The target is a bacterial DUF4258 domain-containing protein.

Target sequence: MGEIKAFKMTRERFEKLVNRLAADSSNITFINNCTHGDWERAVNYRQMLVCLQKGSVLSDPRWDEESQTHIGNMGRFHAGQDIVLEIALEKKQHLYVINVCQ

Starting nanobody, numbered sequentially along the chain: QVQLVETGGGLVQPGGSLRLSCTASGFTFSSKYMYWVRQAPGKGLEWLSGIRYSGVIKSYARSVKGRFTISRDNAKNTLYLQMNSLQPDDTAVYFCVKATFSLKEKEELYYWGQGTQVTVSS

In silico complex, binder last:
Amino acid sequence: MGEIKAFKMTRERFEKLVNRLAADSSNITFINNCTHGDWERAVNYRQMLVCLQKGSVLSDPRWDEESQTHIGNMGRFHAGQDIVLEIALEKKQHLYVINVCQ
Amino acid sequence: QVQLVETGGGLVQPGGSLRLSCTASGFTFSSKYMYWVRQAPGKGLEWLSGIRYSGVIKSYARSVKGRFTISRDNAKNTLYLQMNSLQPDDTAVYFCVKATFSLKEKEELYYWGQGTQVTVSS
């Protein structure tokens, strides 16, 4: 029985798509409320971009009925700088960073 | 219909504790970020705490860090805020807030409960 992963969004596919899209910043939108107040300040766009380009998907992506996007997580844990992003993927063409945690 | 119903508020003496609950319906609770926000009399909104859908990753405003604990029970569609060492400055209406990404609006949309009053007074 052959693998049928081509018919659903797998962790591997999500990661490859995010890495590819993040190579061009025009494919990325950061939502205004990625951070709230003092608790999430100091996360700079360079840290987020590196996470999108070199990070790992932490859990299986899922289809979100309300937003009509695949939503997944990307994490990068490097040199004491842990960052996790929540990402909405629009039709495999655009990334929306909808949350960030350090 | 999205519904968020807060309970557990009331009158408490300084130094006391309260546990707020927010029962959610009308959406997939386990897949959404949830927040607690308060508004003291005559003041603006203060975003206190947020919790990601798994319940592992939590964030707190400096004003409440170490005193308040956010948690969620996805099986019961319920969000919690444990408030310890309460002081008069914590007197406010506390709101449960759901954040939802909207692709159409290209922004986060917020849904609010009715709020529950917490009064800290001798």
């Amino acid at each position: 029985m052959g693998e049928i992963k081509a018919f659903k969004m797998t962790r591997e596919r999500f990661e490859k798509l995010v890495n590819r899209l993040a190579a061009d910043s025009s494919n990325i939108t950061f939502i205004n409320n990625c951070t709230h107040g003092d608790w999430e300040r100091a996360v700079n766009y360079r840290q987020m971009l590196v996470c999108l380009q070199k990070g790992s998907v932490l859990s299986d992506p899922r289809w979100d009925e309300e937003s009509q996007t695949h939503i997944g997580n990307m994490g990068r844990f490097h040199a004491g700088q842990d960052i996790v992003l929540e990402i909405a993927l629009e039709k495999k063409q655009h990334l929306y960073v909808i949350n960030v945690c350090q | 219909q999205v519904q968020l119903v807060e309970t557990g508020g009331g009158l408490v003496q300084p130094g006391g504790s309260l546990r707020l609950s927010c029962t959610a319906s009308g959406f997939t609770f386990s897949s959404k970020y949830m927040y607690w926000v308060r508004q003291a009399p005559g003041k603006g909104l203060e975003w206190l705490s947020g919790i990601r859908y798994s319940g592992v990753i939590k964030s707190y405003a400096r004003s409440v860090k170490g005193r308040f604990t956010i948690s969620r029970d996805n099986a019961k569609n319920t969000l919690y805020l444990q408030m310890n060492s309460l002081q008069p400055d914590d007197t406010a209406v506390y709101f449960c807030v759901k954040a939802t990404f909207s692709l159409k609006e290209k922004e986060e949309l917020y849904y609010w409960g009715q709020g529950t009053q917490v009064t800290v007074s001798s």

All structures here are computed, and every statement about binding rests on a prediction rather than a measurement.

## Variant 1: Tyr110 to Phe

With Tyr110 to Phe in CDR3, the nanobody is predicted to bind more weakly than the starting design, which remains the template. Tyr110 packs against target Asn33 and hydrogen-bonds to it, whereas the variant cannot be placed reliably. Only a hydroxyl is removed, so its hydrogen bond probably matters.

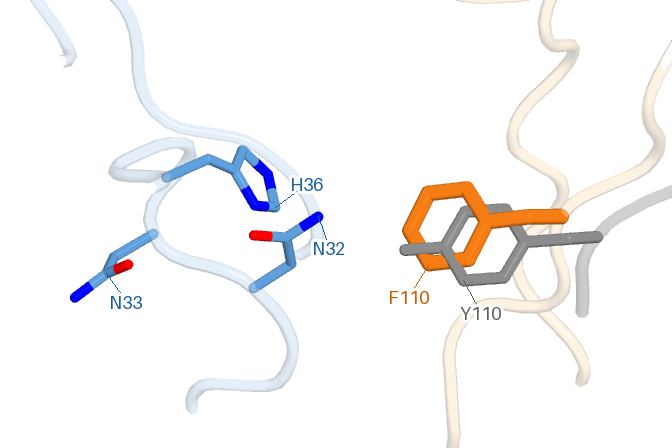
Tyr110 to Phe, with the old side chain in gray, the new one in orange, and target Asn32, Asn33 and His36 in blue. Only one of the repeated predictions is pictured each time, with dashes for its possible hydrogen bonds; a bond that most other predictions lack is treated as absent in the text.

## Variant 2: Ser54 to Asp

Changing Ser54 to Asp in CDR2 gives tighter predicted binding, and this variant becomes the template. Neither side chain holds a steady contact with the target, so local contacts do not explain the gain. Elsewhere, a backbone hydrogen bond appears between the nanobody's framework Arg62 and target Asp38.

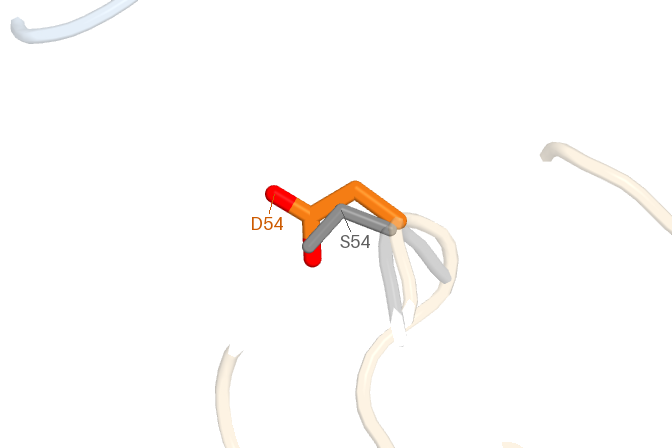
Ser54 to Asp, with no target residue near enough to draw.

## Variant 3: Leu103 to Asn

The variant carrying Leu103 to Asn in CDR3 is predicted to bind far more weakly. Leucine lies against target Thr69, Glu90 and Tyr96, and with asparagine no dependable binding mode emerges. A short amide probably lacks the hydrocarbon surface to cover this patch.

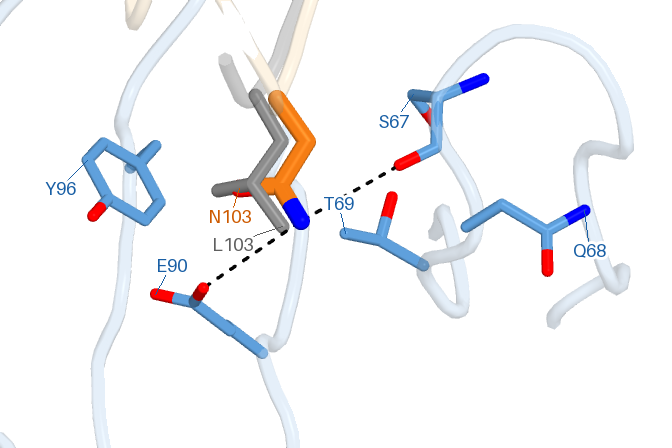
Leu103 to Asn beside target Thr69, Glu90 and Tyr96.

## Variant 4: Tyr33 to Asn and Lys106 to Val

Together, Tyr33 to Asn in CDR1 and Lys106 to Val in CDR3 weaken predicted binding. In the template, Tyr33 rests on target Glu86, Asn99 and Cys101, and Lys106 on target Tyr96. The variant docks differently, with its Asn33 against target Ile31 and its Val106 lacking a steady partner. Either shortened side chain could be responsible.

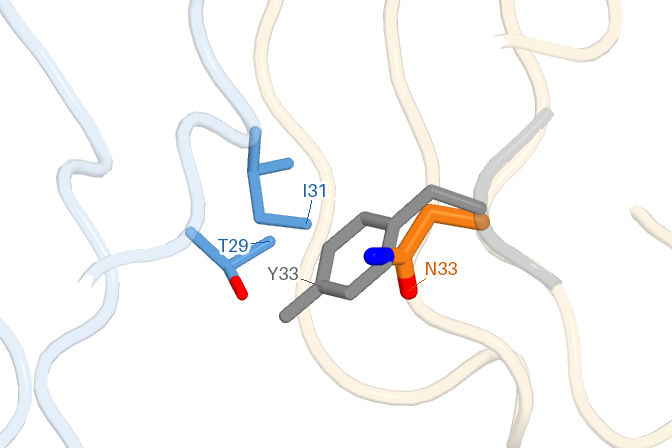
Tyr33 to Asn near target Thr29 and Ile31, with the old binder superposed on the new pose.

## Variant 5: Ser31 to Leu and Glu108 to Ser

Predicted binding is essentially unchanged by Ser31 to Leu in CDR1 with Glu108 to Ser in CDR3, so neither is kept. Leu31 preserves serine's packing and backbone hydrogen bond with target Arg62. At nanobody position 108, packing against target Asn32 gives way to glancing contact with target Ile31 and Asn33.

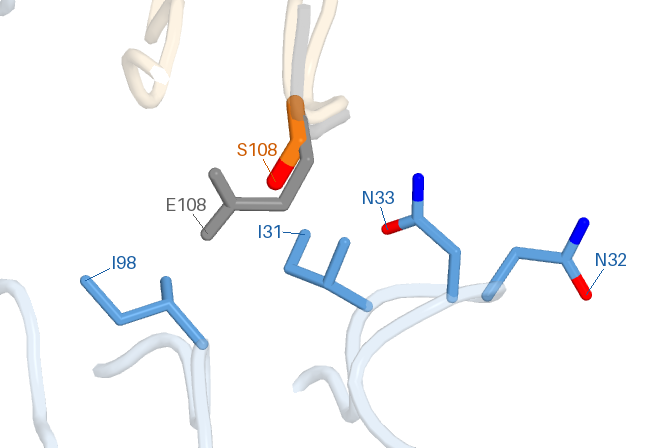
Glu108 to Ser with target Ile31, Asn32, Asn33 and Ile98.

## Variant 6: Tyr53 to Trp and Phe101 to Tyr

Combining Tyr53 to Trp in CDR2 with Phe101 to Tyr in CDR3 gives a nanobody predicted to bind much more weakly. Tyr53 leans on target Arg62 and hydrogen-bonds to Asn73 and Glu86, while Phe101 sits among target Ile31, Ala88, Tyr96 and Ile98. The variant has no well-defined placement. The indole may disrupt the polar contacts, or the added hydroxyl may suit the hydrophobic patch poorly.

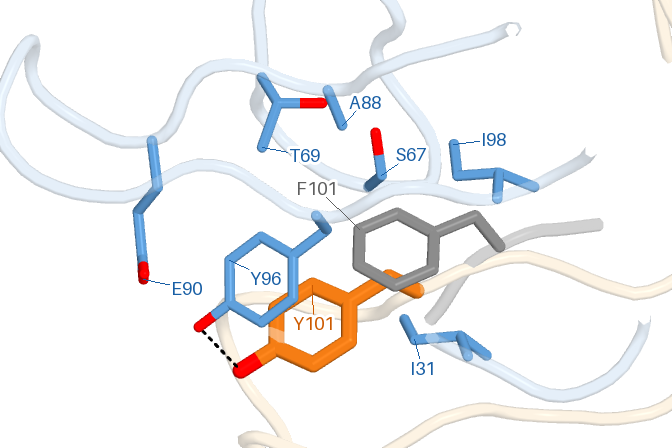
Phe101 to Tyr among target Ile31, Ala88, Tyr96 and Ile98.

## Variant 7: Tyr33 to Leu and Tyr53 to Met

Predicted affinity falls sharply with Tyr33 to Leu and Tyr53 to Met. Both tyrosines meet target Glu86, the first by packing and the second through a hydrogen bond, and without them the model finds no convincing complex. Two rings and two hydroxyls go at once, so the loss cannot be apportioned.

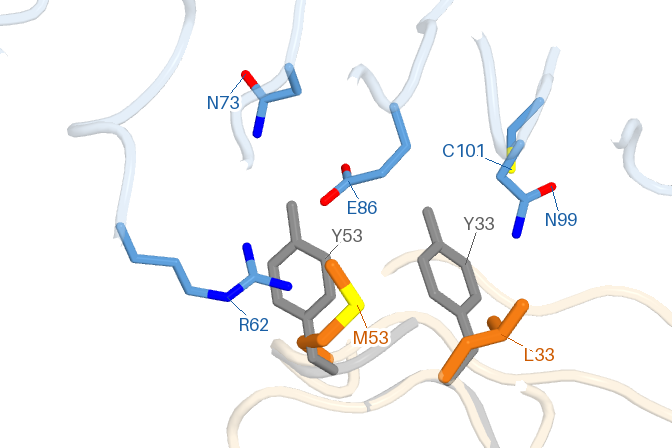
Tyr33 to Leu and Tyr53 to Met, overlaid on the template's pose, with target Arg62, Asn73, Glu86, Asn99 and Cys101.

## Variant 8: Tyr53 to Leu and Lys98 to Pro

When Tyr53 to Leu is paired with Lys98 to Pro in CDR3, the nanobody is predicted to bind far more weakly. Its docking becomes uncertain. Leucine cannot reproduce tyrosine's hydrogen bonds to target Asn73 and Glu86, and proline cannot form lysine's salt bridge to target Glu66. Proline may also distort the base of the loop.

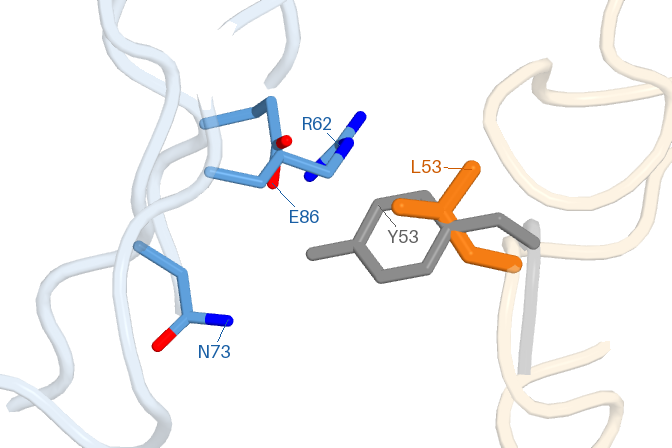
Tyr53 to Leu, overlaid on the template's pose, with target Arg62, Asn73 and Glu86.

## Variant 9: Lys98 to Arg and Lys106 to Met

Lys98 to Arg with Lys106 to Met brings a large loss in predicted binding. The template's lysines respectively pair with target Glu66 and lie against target Tyr96, but the variant settles into no trustworthy arrangement. Arginine keeps the charge, so the cause may be its different shape, the change to methionine, or both.

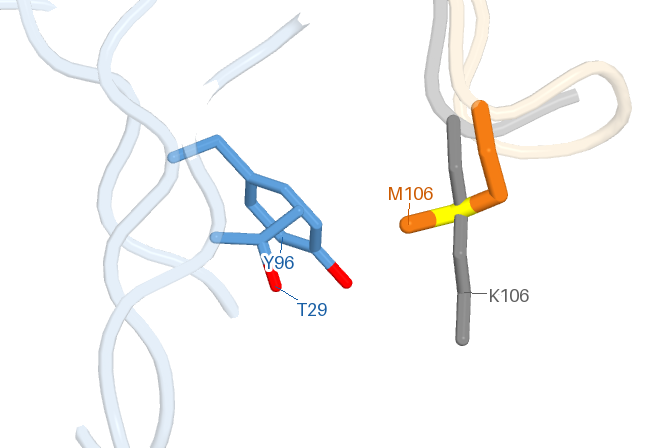
Lys106 to Met beside target Thr29 and Tyr96.

## Variant 10: Thr100 to Asp

With the single substitution Thr100 to Asp in CDR3, the design is predicted to bind much more weakly. Threonine touches target Glu66, and the aspartate variant cannot be docked with confidence. Repulsion between neighbouring carboxylates is the likely reason.

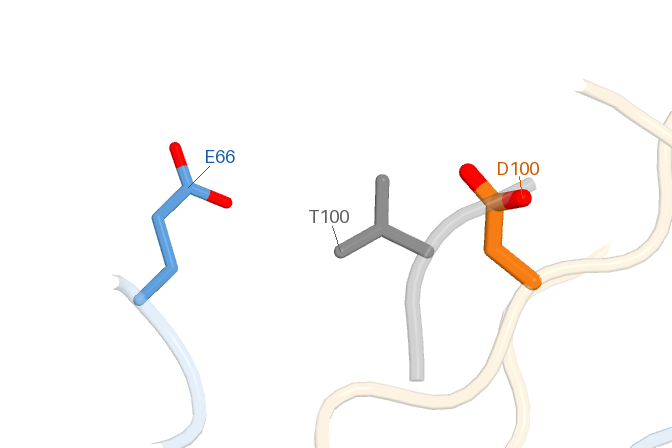
Thr100 to Asp next to target Glu66.

## Variant 11: Ser31 to Gln and Glu108 to Ile

The variant with Ser31 to Gln and Glu108 to Ile is predicted to bind far more tightly, and both substitutions join Asp54 in the template. Gln31 keeps the existing contacts with target Arg62. Where Glu108 met target Asn32, Ile108 nestles against target Ile31, Asn33, Cys34 and Ile98 and adds a backbone hydrogen bond to that asparagine. The nanobody's Lys32 also gains packing on target Glu66, and its Tyr53 a hydrogen bond to target Arg62.

A branched hydrocarbon covering a largely nonpolar patch is a plausible explanation, although neither substitution is tested alone.

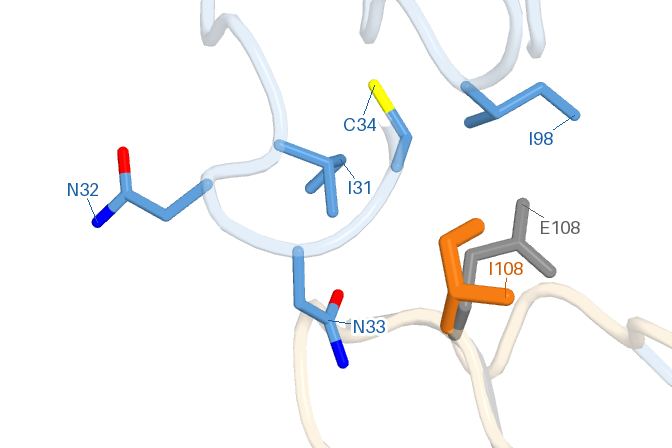
Glu108 to Ile with target Ile31, Asn32, Asn33, Cys34 and Ile98.

## Variant 12: Phe101 to Gly

Cutting Phe101 to Gly greatly weakens predicted binding. The ring covers target Ile31, Ala88, Tyr96 and Ile98, and without it no reliable complex is modelled. This suggests a hydrophobic anchor, though glycine may also loosen CDR3.

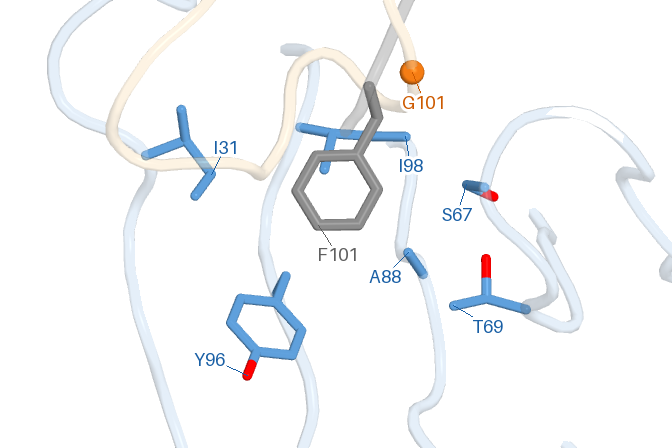
Phe101 to Gly, overlaid on the template's pose, with target Ile31, Ala88, Tyr96 and Ile98.

## Variant 13: Tyr110 to Leu

Tyr110 to Leu yields a variant predicted to bind more weakly. In this template the tyrosine hydrogen-bonds to the backbone of target Asn33 and to target His36, against which it also packs. Leucine makes no lasting contact, and the nanobody further loses Lys32 packing and a Thr100 hydrogen bond at target Glu66, along with Tyr33 packing at target Asn99. As with phenylalanine, the missing hydroxyl probably contributes.

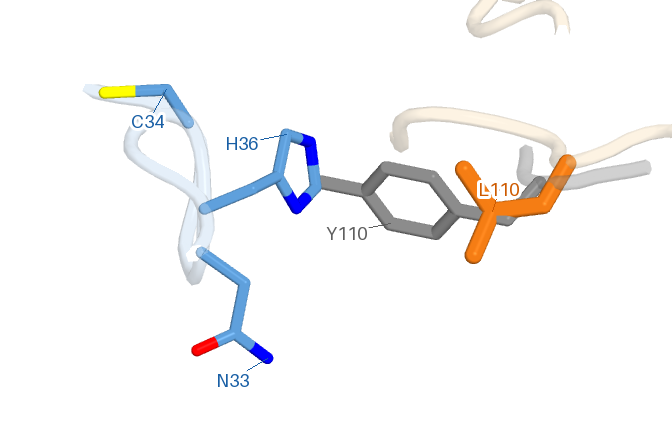
Tyr110 to Leu beside target Asn33, Cys34 and His36.

## Variant 14: Arg52 to Asn

After Arg52 to Asn in CDR2, the nanobody is predicted to bind more tightly and becomes the template. Arginine only grazes target Asn73 and Val84, whereas asparagine hydrogen-bonds to target Ser59. In CDR1, Ser30 gains a backbone hydrogen bond to target Arg62, and Gln31 bonds to the backbone of target Trp63 and Glu65.

In exchange, the nanobody's Tyr53 loses its hydrogen bonds to target Arg62 and Asn73, and its Ile57 leaves target Cys101. The smaller residue may let both loops settle more favorably.

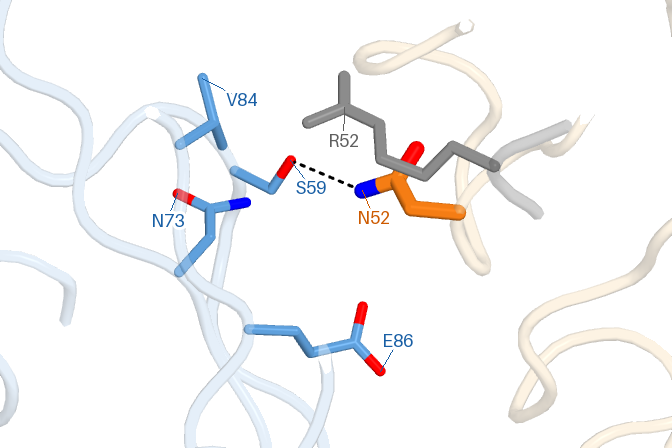
Arg52 to Asn with target Ser59, Asn73, Val84 and Glu86.

## Variant 15: Ser30 to Tyr and Tyr33 to Asn

Weaker binding is predicted for Ser30 to Tyr with Tyr33 to Asn. Tyr30 retains the backbone hydrogen bond to target Arg62 and adds packing there. The nanobody's Asn33 hydrogen-bonds to target Glu86 but gives up the ring's packing on Glu86 and Asn99. Its Thr100 also gains a hydrogen bond to target Glu66, while its Tyr53 slips off target Ser59. The new contacts may not repay the lost ring, though that substitution is never isolated.

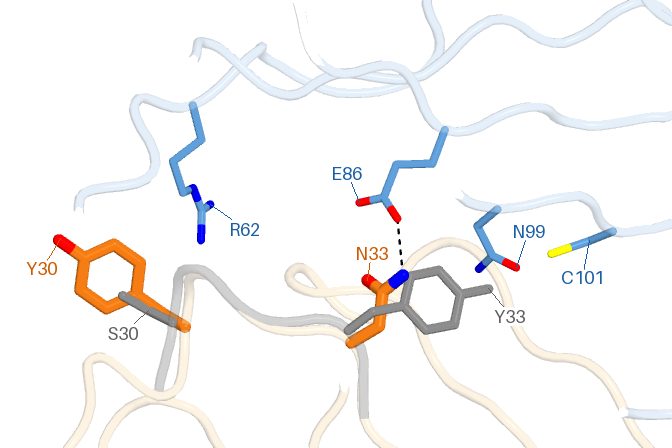
Ser30 to Tyr and Tyr33 to Asn with target Arg62, Glu86, Asn99 and Cys101.

## Variant 16: Leu103 to Lys

Leu103 to Lys leaves predicted binding about level, and the template keeps leucine. Lysine maintains the packing on target Glu90 and Tyr96, adding a salt bridge to Glu90 and a hydrogen bond to the backbone of target Ser67. The nanobody's Tyr53 and Ser59 gain packing on target Gly72 and Cys101 respectively, while its Thr100 and Lys106 lose theirs on target Glu66 and Tyr96. Lysine's methylenes probably stand in for leucine in a way that asparagine cannot.

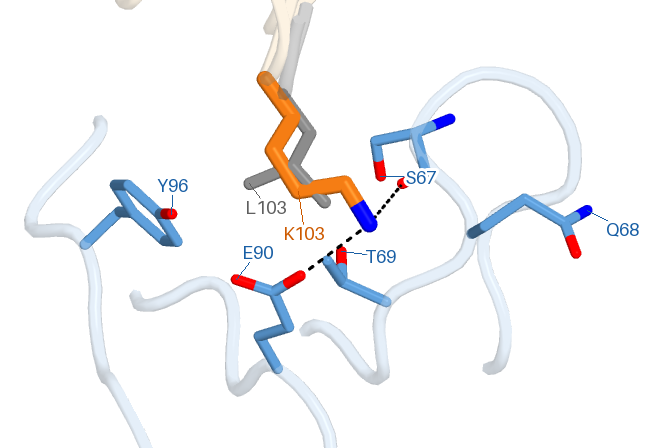
Leu103 to Lys beside target Ser67, Glu90 and Tyr96.

## The resulting design

The best design overall is variant 14, carrying Ser31 to Gln, Arg52 to Asn, Ser54 to Asp and Glu108 to Ile. It is predicted to bind far more tightly than the start, with a confidently modelled interface.

Final sequence: QVQLVETGGGLVQPGGSLRLSCTASGFTFSQKYMYWVRQAPGKGLEWLSGINYDGVIKSYARSVKGRFTISRDNAKNTLYLQMNSLQPDDTAVYFCVKATFSLKEKEILYYWGQGTQVTVSS

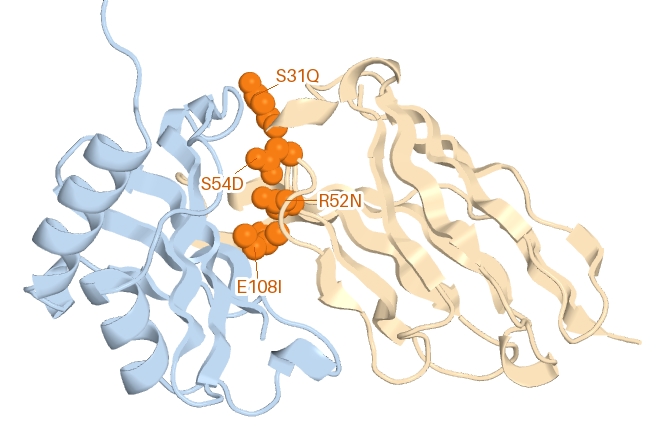
The final complex, with the target in pale blue, the nanobody in pale orange and the side chains that differ from the start as orange spheres.

## What this target wants

The predictions favor a CDR3 that covers the nonpolar surface around target Ile31, Tyr96 and Ile98, using Phe101, Ile108 and a side chain with enough hydrocarbon at 103, either leucine or lysine. Beside this patch, they favor the nanobody's Tyr110, which can hydrogen-bond to target Asn33 and His36. The target's acidic Asp64 and Glu66 are met by the nanobody's Lys32 and Lys98, with neutral Thr100 alongside.

In CDR1 and CDR2, the favored design keeps Tyr33 and Tyr53 against target Glu86, although these are only ever changed in pairs of substitutions. Its polar Gln31, Asn52 and Asp54 supply hydrogen bonds along the target from Ser59 to Glu65.

The predictions argue against an acid at nanobody position 100, removing the ring at 101, a short polar residue at 103 and losing the hydroxyl at 110. They also suggest caution in replacing the nanobody's Tyr33, Tyr53, Lys98 or Lys106, since every variant that does so is predicted to bind more weakly.